# A nanobody against a helical site on Pseudomonas prophage PssSM-01

This site on a protein from the Pseudomonas prophage PssSM-01 posed a problem of mixed chemistry. Its helical surface placed long, positively charged arginines and lysines beside tyrosine rings, glycine and alanine, so a binder had to accommodate both charge and uneven relief.

Target sequence: MENKVVIKAEMSSEQASALLASLKSEYSAALNEHWYADTYRYVPEQDRHTAIVLKNPAMGAQRRLIGALTYSLKTAK

Starting nanobody: QLQLVESGGGLVQAGGSMRLSCAASRNIAFFVVGWHRQAPGKQRELVAKIILGSTDYADSVKGRFTISRDNTKNTVYLQMNSLKVEDTAVYYCAALDFITDDLYWGQGTQVTVSS

Predicted structure:
Amino acid sequence: MENKVVIKAEMSSEQASALLASLKSEYSAALNEHWYADTYRYVPEQDRHTAIVLKNPAMGAQRRLIGALTYSLKTAK
Amino acid sequence: QLQLVESGGGLVQAGGSMRLSCAASRNIAFFVVGWHRQAPGKQRELVAKIILGSTDYADSVKGRFTISRDNTKNTVYLQMNSLKVEDTAVYYCAALDFITDDLYWGQGTQVTVSS
């Protein structure tokens, strides 16, 4: 079967918002760190974001958490 | 500036299957997309969502419903199997552009499950 790790964590909206801001900051910094590195700078720009995330699994996890936190915060009435 | 149009709803017998479609007016490959439902007299609830291929489901629909995405058609689907009367609701598609934090909703499609 597929190797998935499922986590469920309950937190306050204040905690979720603070974590979201931290994750966005870390993700942006990681993307900037890699963008002009020799490993990626010759990848066409339209493909480079995807290439970076594929080689850096933590960034993939961060994107999923950012999406999930934002969606939950915004879809509450 | 995103329009979402749900389709595929209607009347179905309990135990049956139905597939809902959420067609987007532009590319939503990097959006978070979810299906929500609201039964008469109840609060709207999340049914399923998909983030970059990762899916999540409400406990009440796990194993019966499947969310999927076809990025070539800008469409997200909800496959509903083993339908129950309690699945009767208006189903809404929602999409979040988490770059802009803009959230968009469709107008909904009615699903009615008869016993």

Every structure and binding outcome here was predicted, and none was measured. Numbering runs sequentially along each chain and follows no antibody scheme.

In the starting model, the binder's CDR1 loop touched target R63, G67 and Y71, CDR2 lay along the same stretch, and CDR3 reached target K24, T70, K74 and T75. Binder framework residue H36 hydrogen-bonded to target Y71. This design was the first running best.

## 1. V32L, L96T and D101Y

Binder V32 rested on target G67 and Y71, binder L96 touched target T70, Y71 and K74, and binder D101 formed a salt bridge with target K24 and contacted K74. The predicted affinity of the triple variant trailed that of the running best by far. No reliable pose emerged. Lost charge pairing or altered packing could have been responsible, but the edits could not be separated.

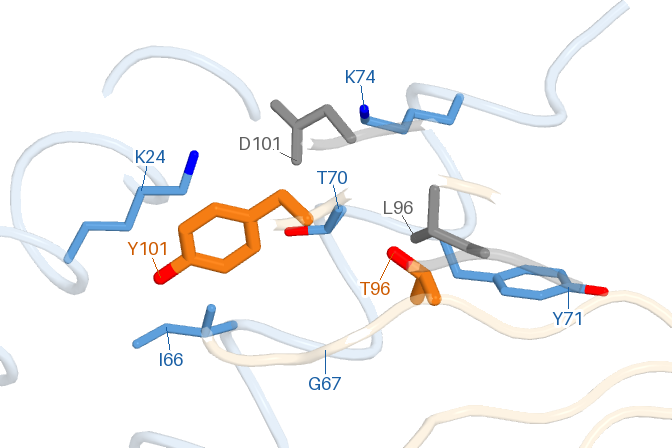
Binder edits D101Y and L96T are shown near target K24, T70, Y71 and K74, with old side chains in gray, new ones in orange and target residues in blue. In every panel, a dashed line is a polar contact in that particular model; the text follows the consensus of the predictions, so the two can differ.

## 2. K49W, L52W and A94F

Binder K49 lay against target A68 and Y71, binder L52 contacted target R63 and R64, and binder A94 grazed target Y71. This variant was predicted to engage the target far less strongly than the running best did. Its placement was uncertain, and three added aromatic side chains may have been too much bulk.

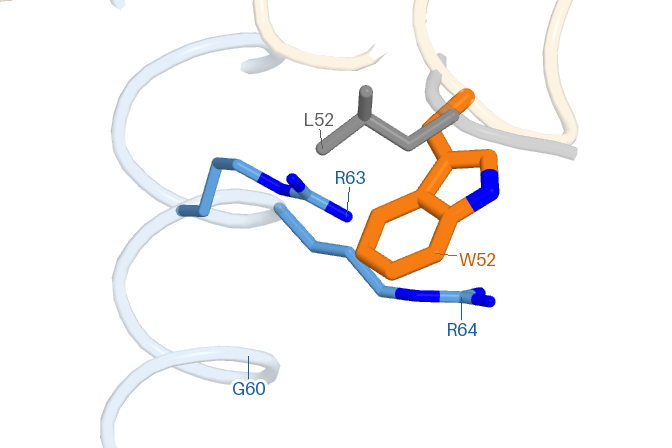
Binder edit L52W is shown with target G60, R63 and R64.

## 3. G34K

Binder G34, in CDR1, made a backbone hydrogen bond to target Y71. The binder bearing G34K greatly underperformed the running best in the prediction and had no dependable pose. Glycine allows a very close approach, which lysine probably obstructed.

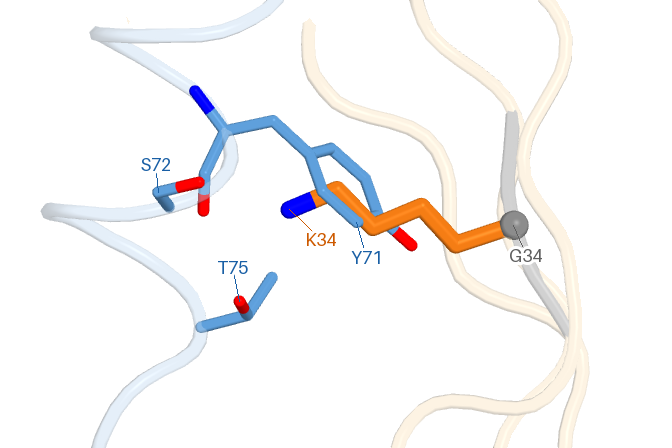
Binder edit G34K is laid onto the earlier design's pose beside target Y71, S72 and T75.

## 4. F30W, L52T and A94S

Binder F30 and L52 both leaned on target R63, while binder A94 sat at the edge of target Y71. Together, the edits appeared to compromise predicted binding severely. The complex could not be modelled with confidence, so contacts offered no explanation.

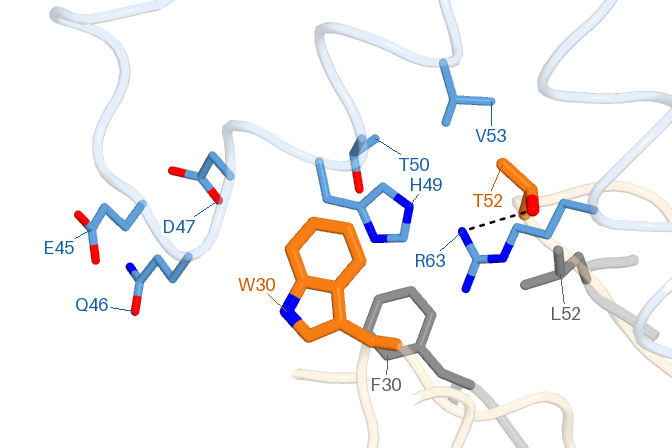
Binder edits F30W and L52T are shown with target residues including D47, H49, T50 and R63.

## 5. F30E, V32H and A94W

Binder F30 touched target R63, binder V32 covered target G67 and Y71, and binder A94 only just reached that tyrosine. The computed affinity conferred by these edits fell far below that of the running best. No trustworthy pose resulted. Glutamate could in principle pair with arginine, but added bulk at binder positions 32 and 94 may have outweighed any benefit.

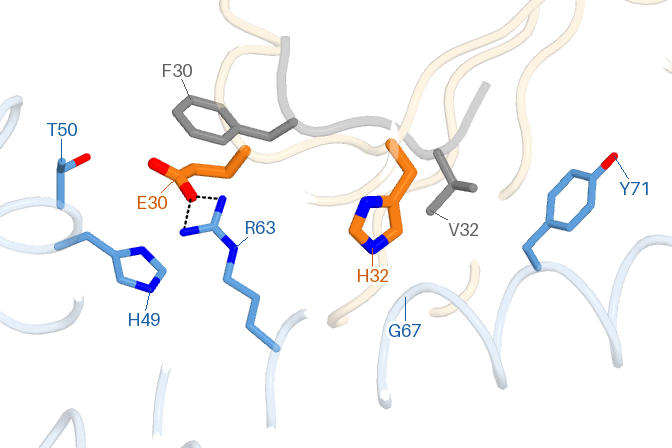
Binder edits F30E and V32H are shown with target H49, T50, R63, G67 and Y71.

## 6. I51Y, D101L and L103Y

Binder I51 contacted target R64 and A68, binder D101 paired with target K24, and binder L103 lay over target K74 and T75. In the model, this variant engaged the target much less strongly than the running best did. Its pose was unresolved. Leucine could not preserve the salt bridge, although either tyrosine might also have contributed.

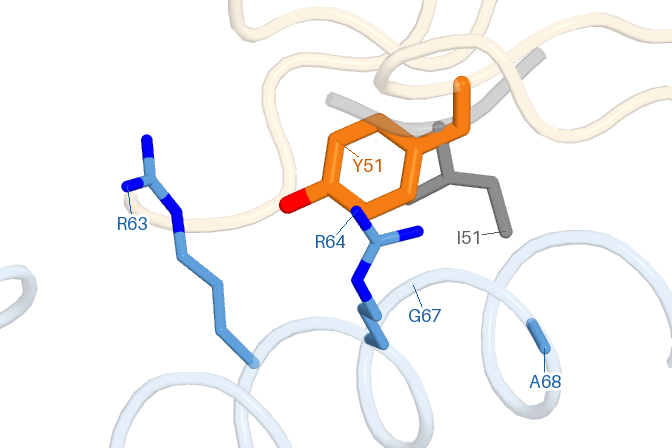
Binder edit I51Y is shown with target R63, R64, G67 and A68.

## 7. G34R

Arginine replaced binder G34, whose backbone bonded to target Y71. The binder bearing G34R was predicted to underperform the running best by a wide margin. As with lysine, no clear pose formed, suggesting too little room for a long, charged side chain.

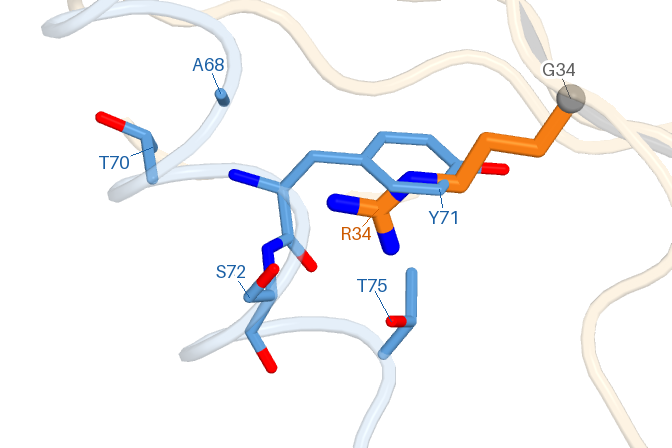
Binder edit G34R is laid onto the earlier design's pose near target A68, Y71, S72 and T75.

## 8. G34Y

Tyrosine replaced the same binder glycine beside target Y71. G34Y appeared to weaken computed binding sharply, again without a reliable pose. Because a neutral ring fared as poorly as the two cations, size was a likelier cause than charge.

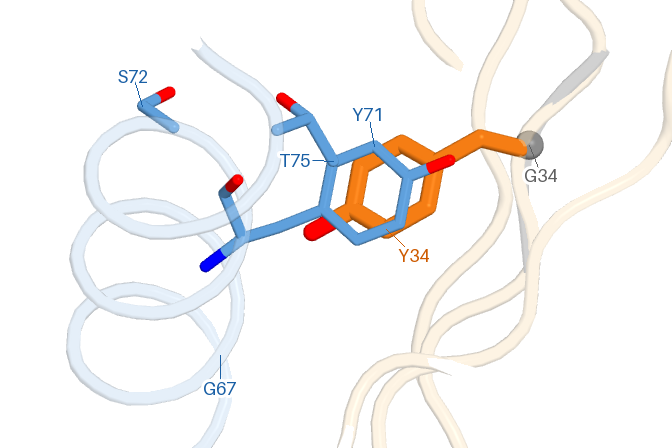
Binder edit G34Y is laid onto the earlier design's pose near target G67, Y71, S72 and T75.

## 9. V32M

Binder V32 set a short, branched side chain against target G67 and Y71. The predicted affinity conferred by V32M trailed that of the running best, which was still the starting design. The pose was uncertain. Methionine is nonpolar but longer and more flexible, so hydrophobicity alone seemed insufficient.

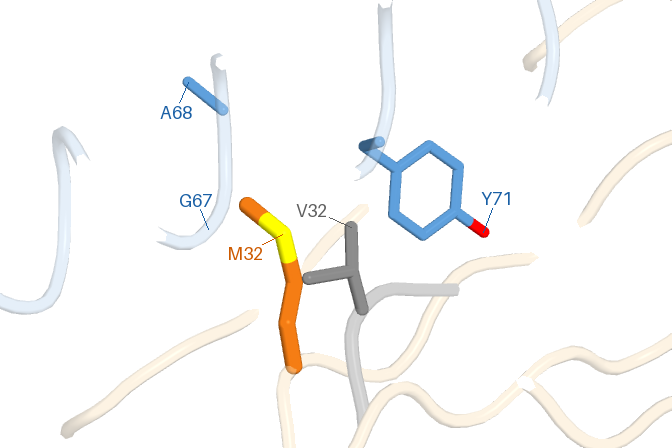
Binder edit V32M is shown with target G67, A68 and Y71.

## 10. F30N

The ring of binder F30, in CDR1, rested against target R63. The F30N variant was predicted to engage the target more strongly than the running best did, and the edit was carried forward. Binder N30 hydrogen-bonded to target R63, suggesting that a polar partner suited the arginine better at this position.

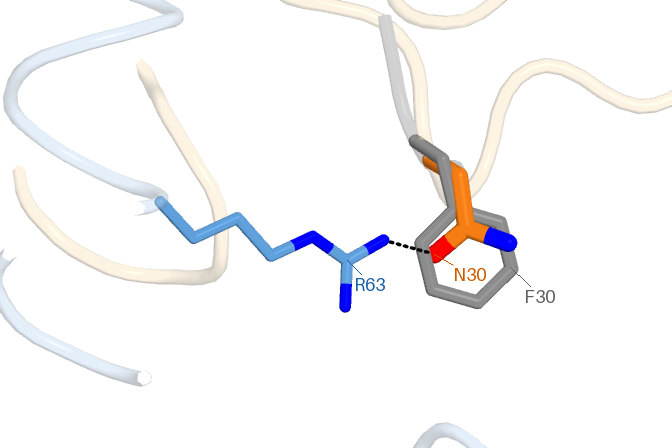
Binder edit F30N is shown with target R63.

## 11. I51F

Binder I51, in CDR2, touched target R64 and A68. The binder bearing I51F outperformed the running best in the prediction and replaced it, retaining N30. Binder F51 spread across target R63, R64 and G67, probably because a flat ring fitted against the arginine stems and the opening left by glycine. Target R64 also gained packing from binder L52 and a hydrogen bond from binder S54 in place of simple contact, while binder L96 picked up target K74.

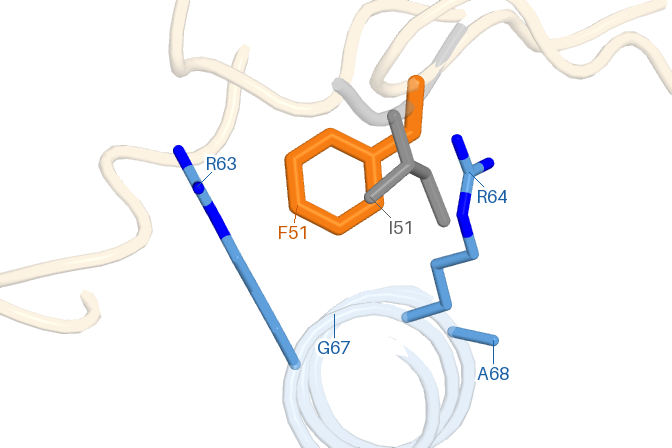
Binder edit I51F is shown with target R63, R64, G67 and A68.

## 12. D101E

Binder D101, in CDR3, held a salt bridge with target K24 and a backbone hydrogen bond with target K74. D101E appeared neutral for predicted binding and was not kept. Glutamate preserved both interactions and added contact with target T70, suggesting that either acid could serve here.

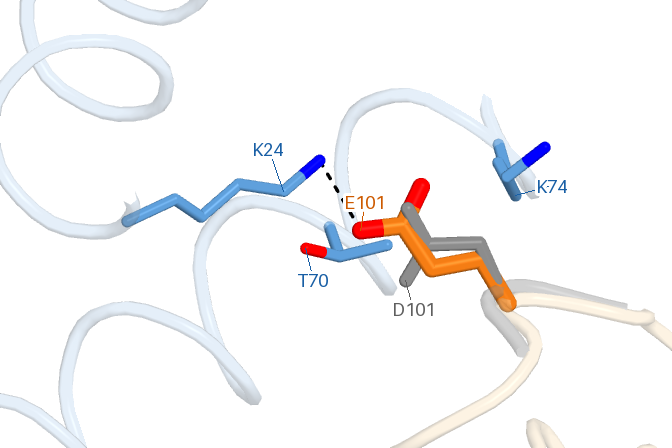
Binder edit D101E is shown with target K24, T70 and K74.

## 13. N30D

Binder N30 hydrogen-bonded to target R63. The computed affinity conferred by N30D roughly equalled that of the running best, so asparagine stayed. Aspartate made a salt bridge with the same arginine, but the cost of stripping water from a charged group may have offset the attraction.

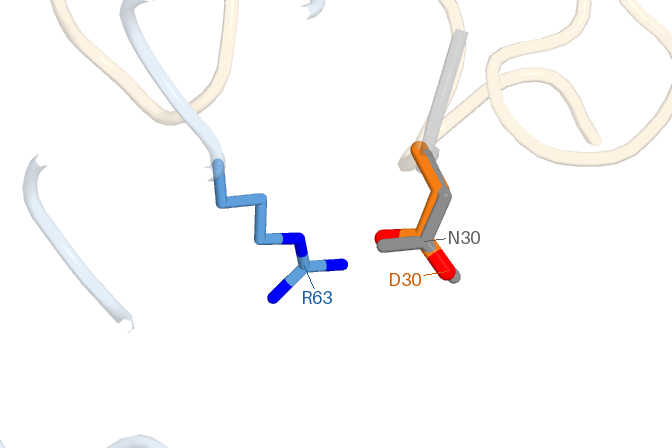
Binder edit N30D is shown with target R63.

## 14. V32F

Binder V32 shared target G67 with binder F51 and also touched target Y71. The V32F variant was predicted to engage the target far less strongly than the running best did. The new ring reached target G67, A68 and Y71, while binder F51 lost target G67 and gained a backbone hydrogen bond to target R64. The two rings probably competed for space.

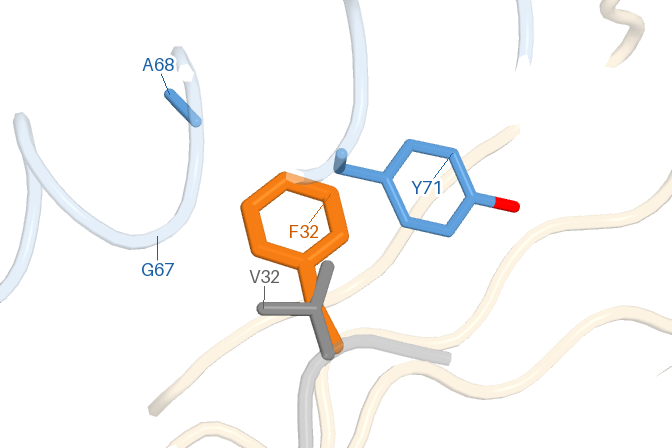
Binder edit V32F is shown with target G67, A68 and Y71.

## 15. V32K

Lysine replaced binder V32 over target G67 and Y71. The binder bearing V32K heavily underperformed the running best in the model and lacked a credible pose. Excess length and a charge buried in an uncharged patch were both plausible causes.

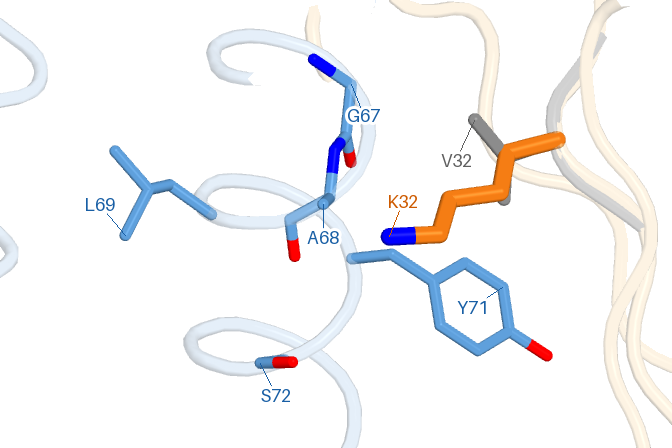
Binder edit V32K is laid onto the earlier design's pose near target G67, A68, Y71 and S72.

## 16. V32I

Isoleucine added one carbon to binder V32 where it met target G67 and Y71. V32I appeared to compromise predicted binding. Both contacts survived, but binder F51 lost its packing against target R64. Every replacement tried here was larger than valine, consistent with a tight size limit.

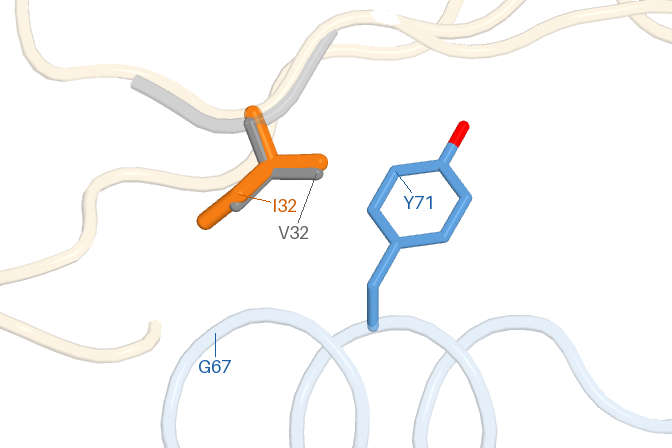
Binder edit V32I is shown with target G67 and Y71.

## 17. A94R

Binder A94, at the base of CDR3, made only marginal contact with target Y71. The predicted affinity conferred by A94R fell far short of the running best's, with no dependable pose. Alanine may have occupied a space unsuited to a large, charged group, although the earlier combined edits could not confirm this.

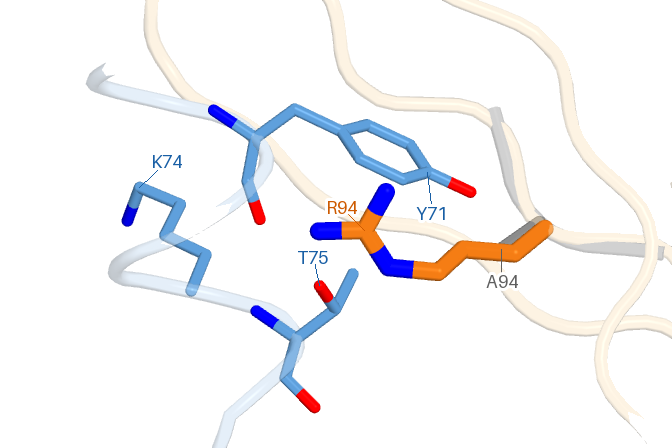
Binder edit A94R is laid onto the earlier design's pose beside target Y71, K74 and T75.

## 18. N30D, F98P and I99F

Binder N30 hydrogen-bonded to target R63. In CDR3, binder F98 touched target Y27, R63 and I66, while binder I99 had no consistent partner. This variant was predicted to engage the target more strongly than the running best did, and all three edits were carried forward.

Binder D30 formed a salt bridge with target R63. Binder P98 lay against target I66, G67 and T70 and made a backbone hydrogen bond to target K24. Binder F99 took over target Y27 and I66, while binder W105 lost contact with target T75. Since N30D alone had been neutral, the gain probably involved the CDR3 pair, whose effects were not separated. Proline may have shaped the loop while phenylalanine covered the nonpolar patch.

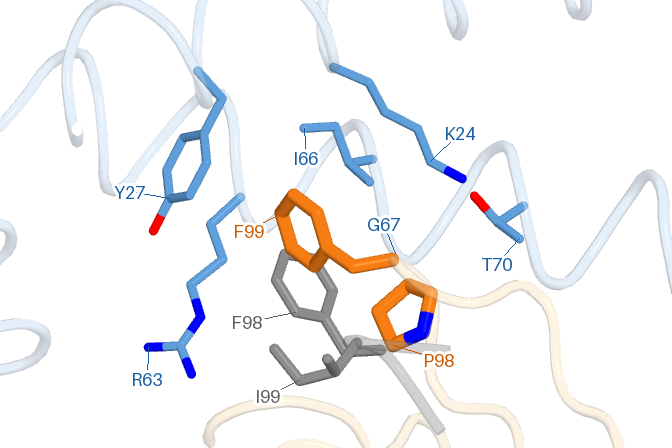
Binder edits F98P and I99F are shown with target K24, Y27, R63, I66, G67 and T70.

## 19. P98K

Binder P98 touched target I66, G67 and T70 and bonded through its backbone to target K24. The binder bearing P98K was predicted to underperform the running best by far, so proline stayed. Lysine lost those contacts and brought positive charge near target R63. Binder F99 left target Y27 and I66, and binder K62 approached the like charge of target K8, although binder D101 gained packing against target K74. Repulsion and a changed loop shape probably both contributed.

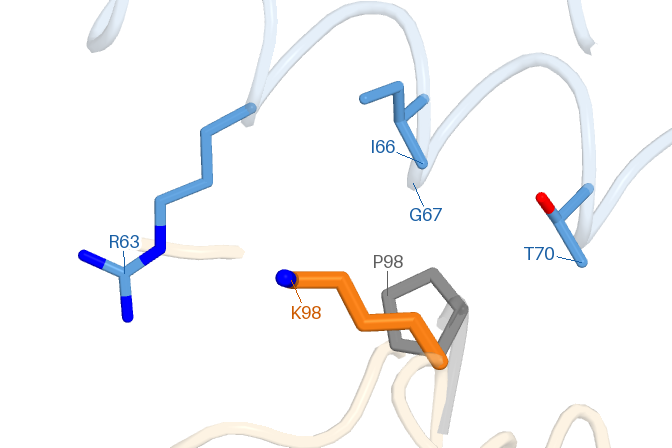
Binder edit P98K is shown with target R63, I66, G67 and T70.

## The best design

Variant 18 ranked best overall, carrying F30D, I51F, F98P and I99F relative to the start. Its predicted binding was far better than the starting design's, and its interface was modelled with confidence.

Final nanobody: QLQLVESGGGLVQAGGSMRLSCAASRNIADFVVGWHRQAPGKQRELVAKIFLGSTDYADSVKGRFTISRDNTKNTVYLQMNSLKVEDTAVYYCAALDPFTDDLYWGQGTQVTVSS

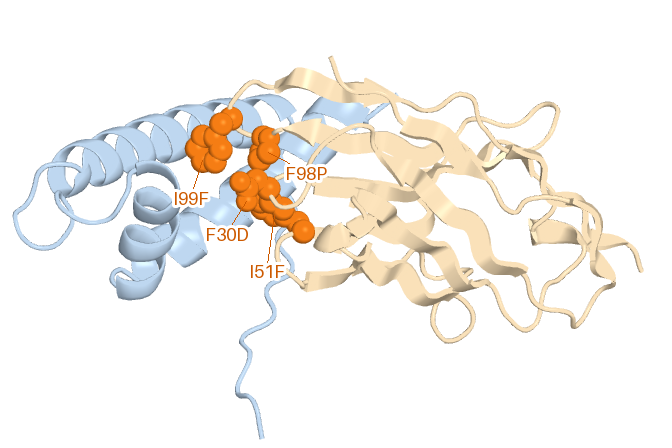
The whole final complex is shown with the target in pale blue, the binder in pale orange and side chains that differ from the start as orange spheres.

## What this target wants from a binder

Around target G67 and Y71, the predictions favored small binder residues: valine at 32, glycine at 34 and, on thinner evidence, alanine at 94. They favored phenylalanine at binder 51, across target R63, R64 and G67, and the binder pair P98 and F99 over target Y27, I66 and T70.

The target's positive charges were best met by polar or acidic partners, with asparagine or aspartate at binder 30 for target R63, and either acid at binder 101 for target K24. Binder H36, K49, L52, S54, L96 and L103 completed the modelled interface, but none was edited alone, so their preferences remained open.

The predictions argued against enlarging binder positions 32 and 34, even by one carbon at 32, and against long, positively charged side chains at 32, 34, 94 or 98.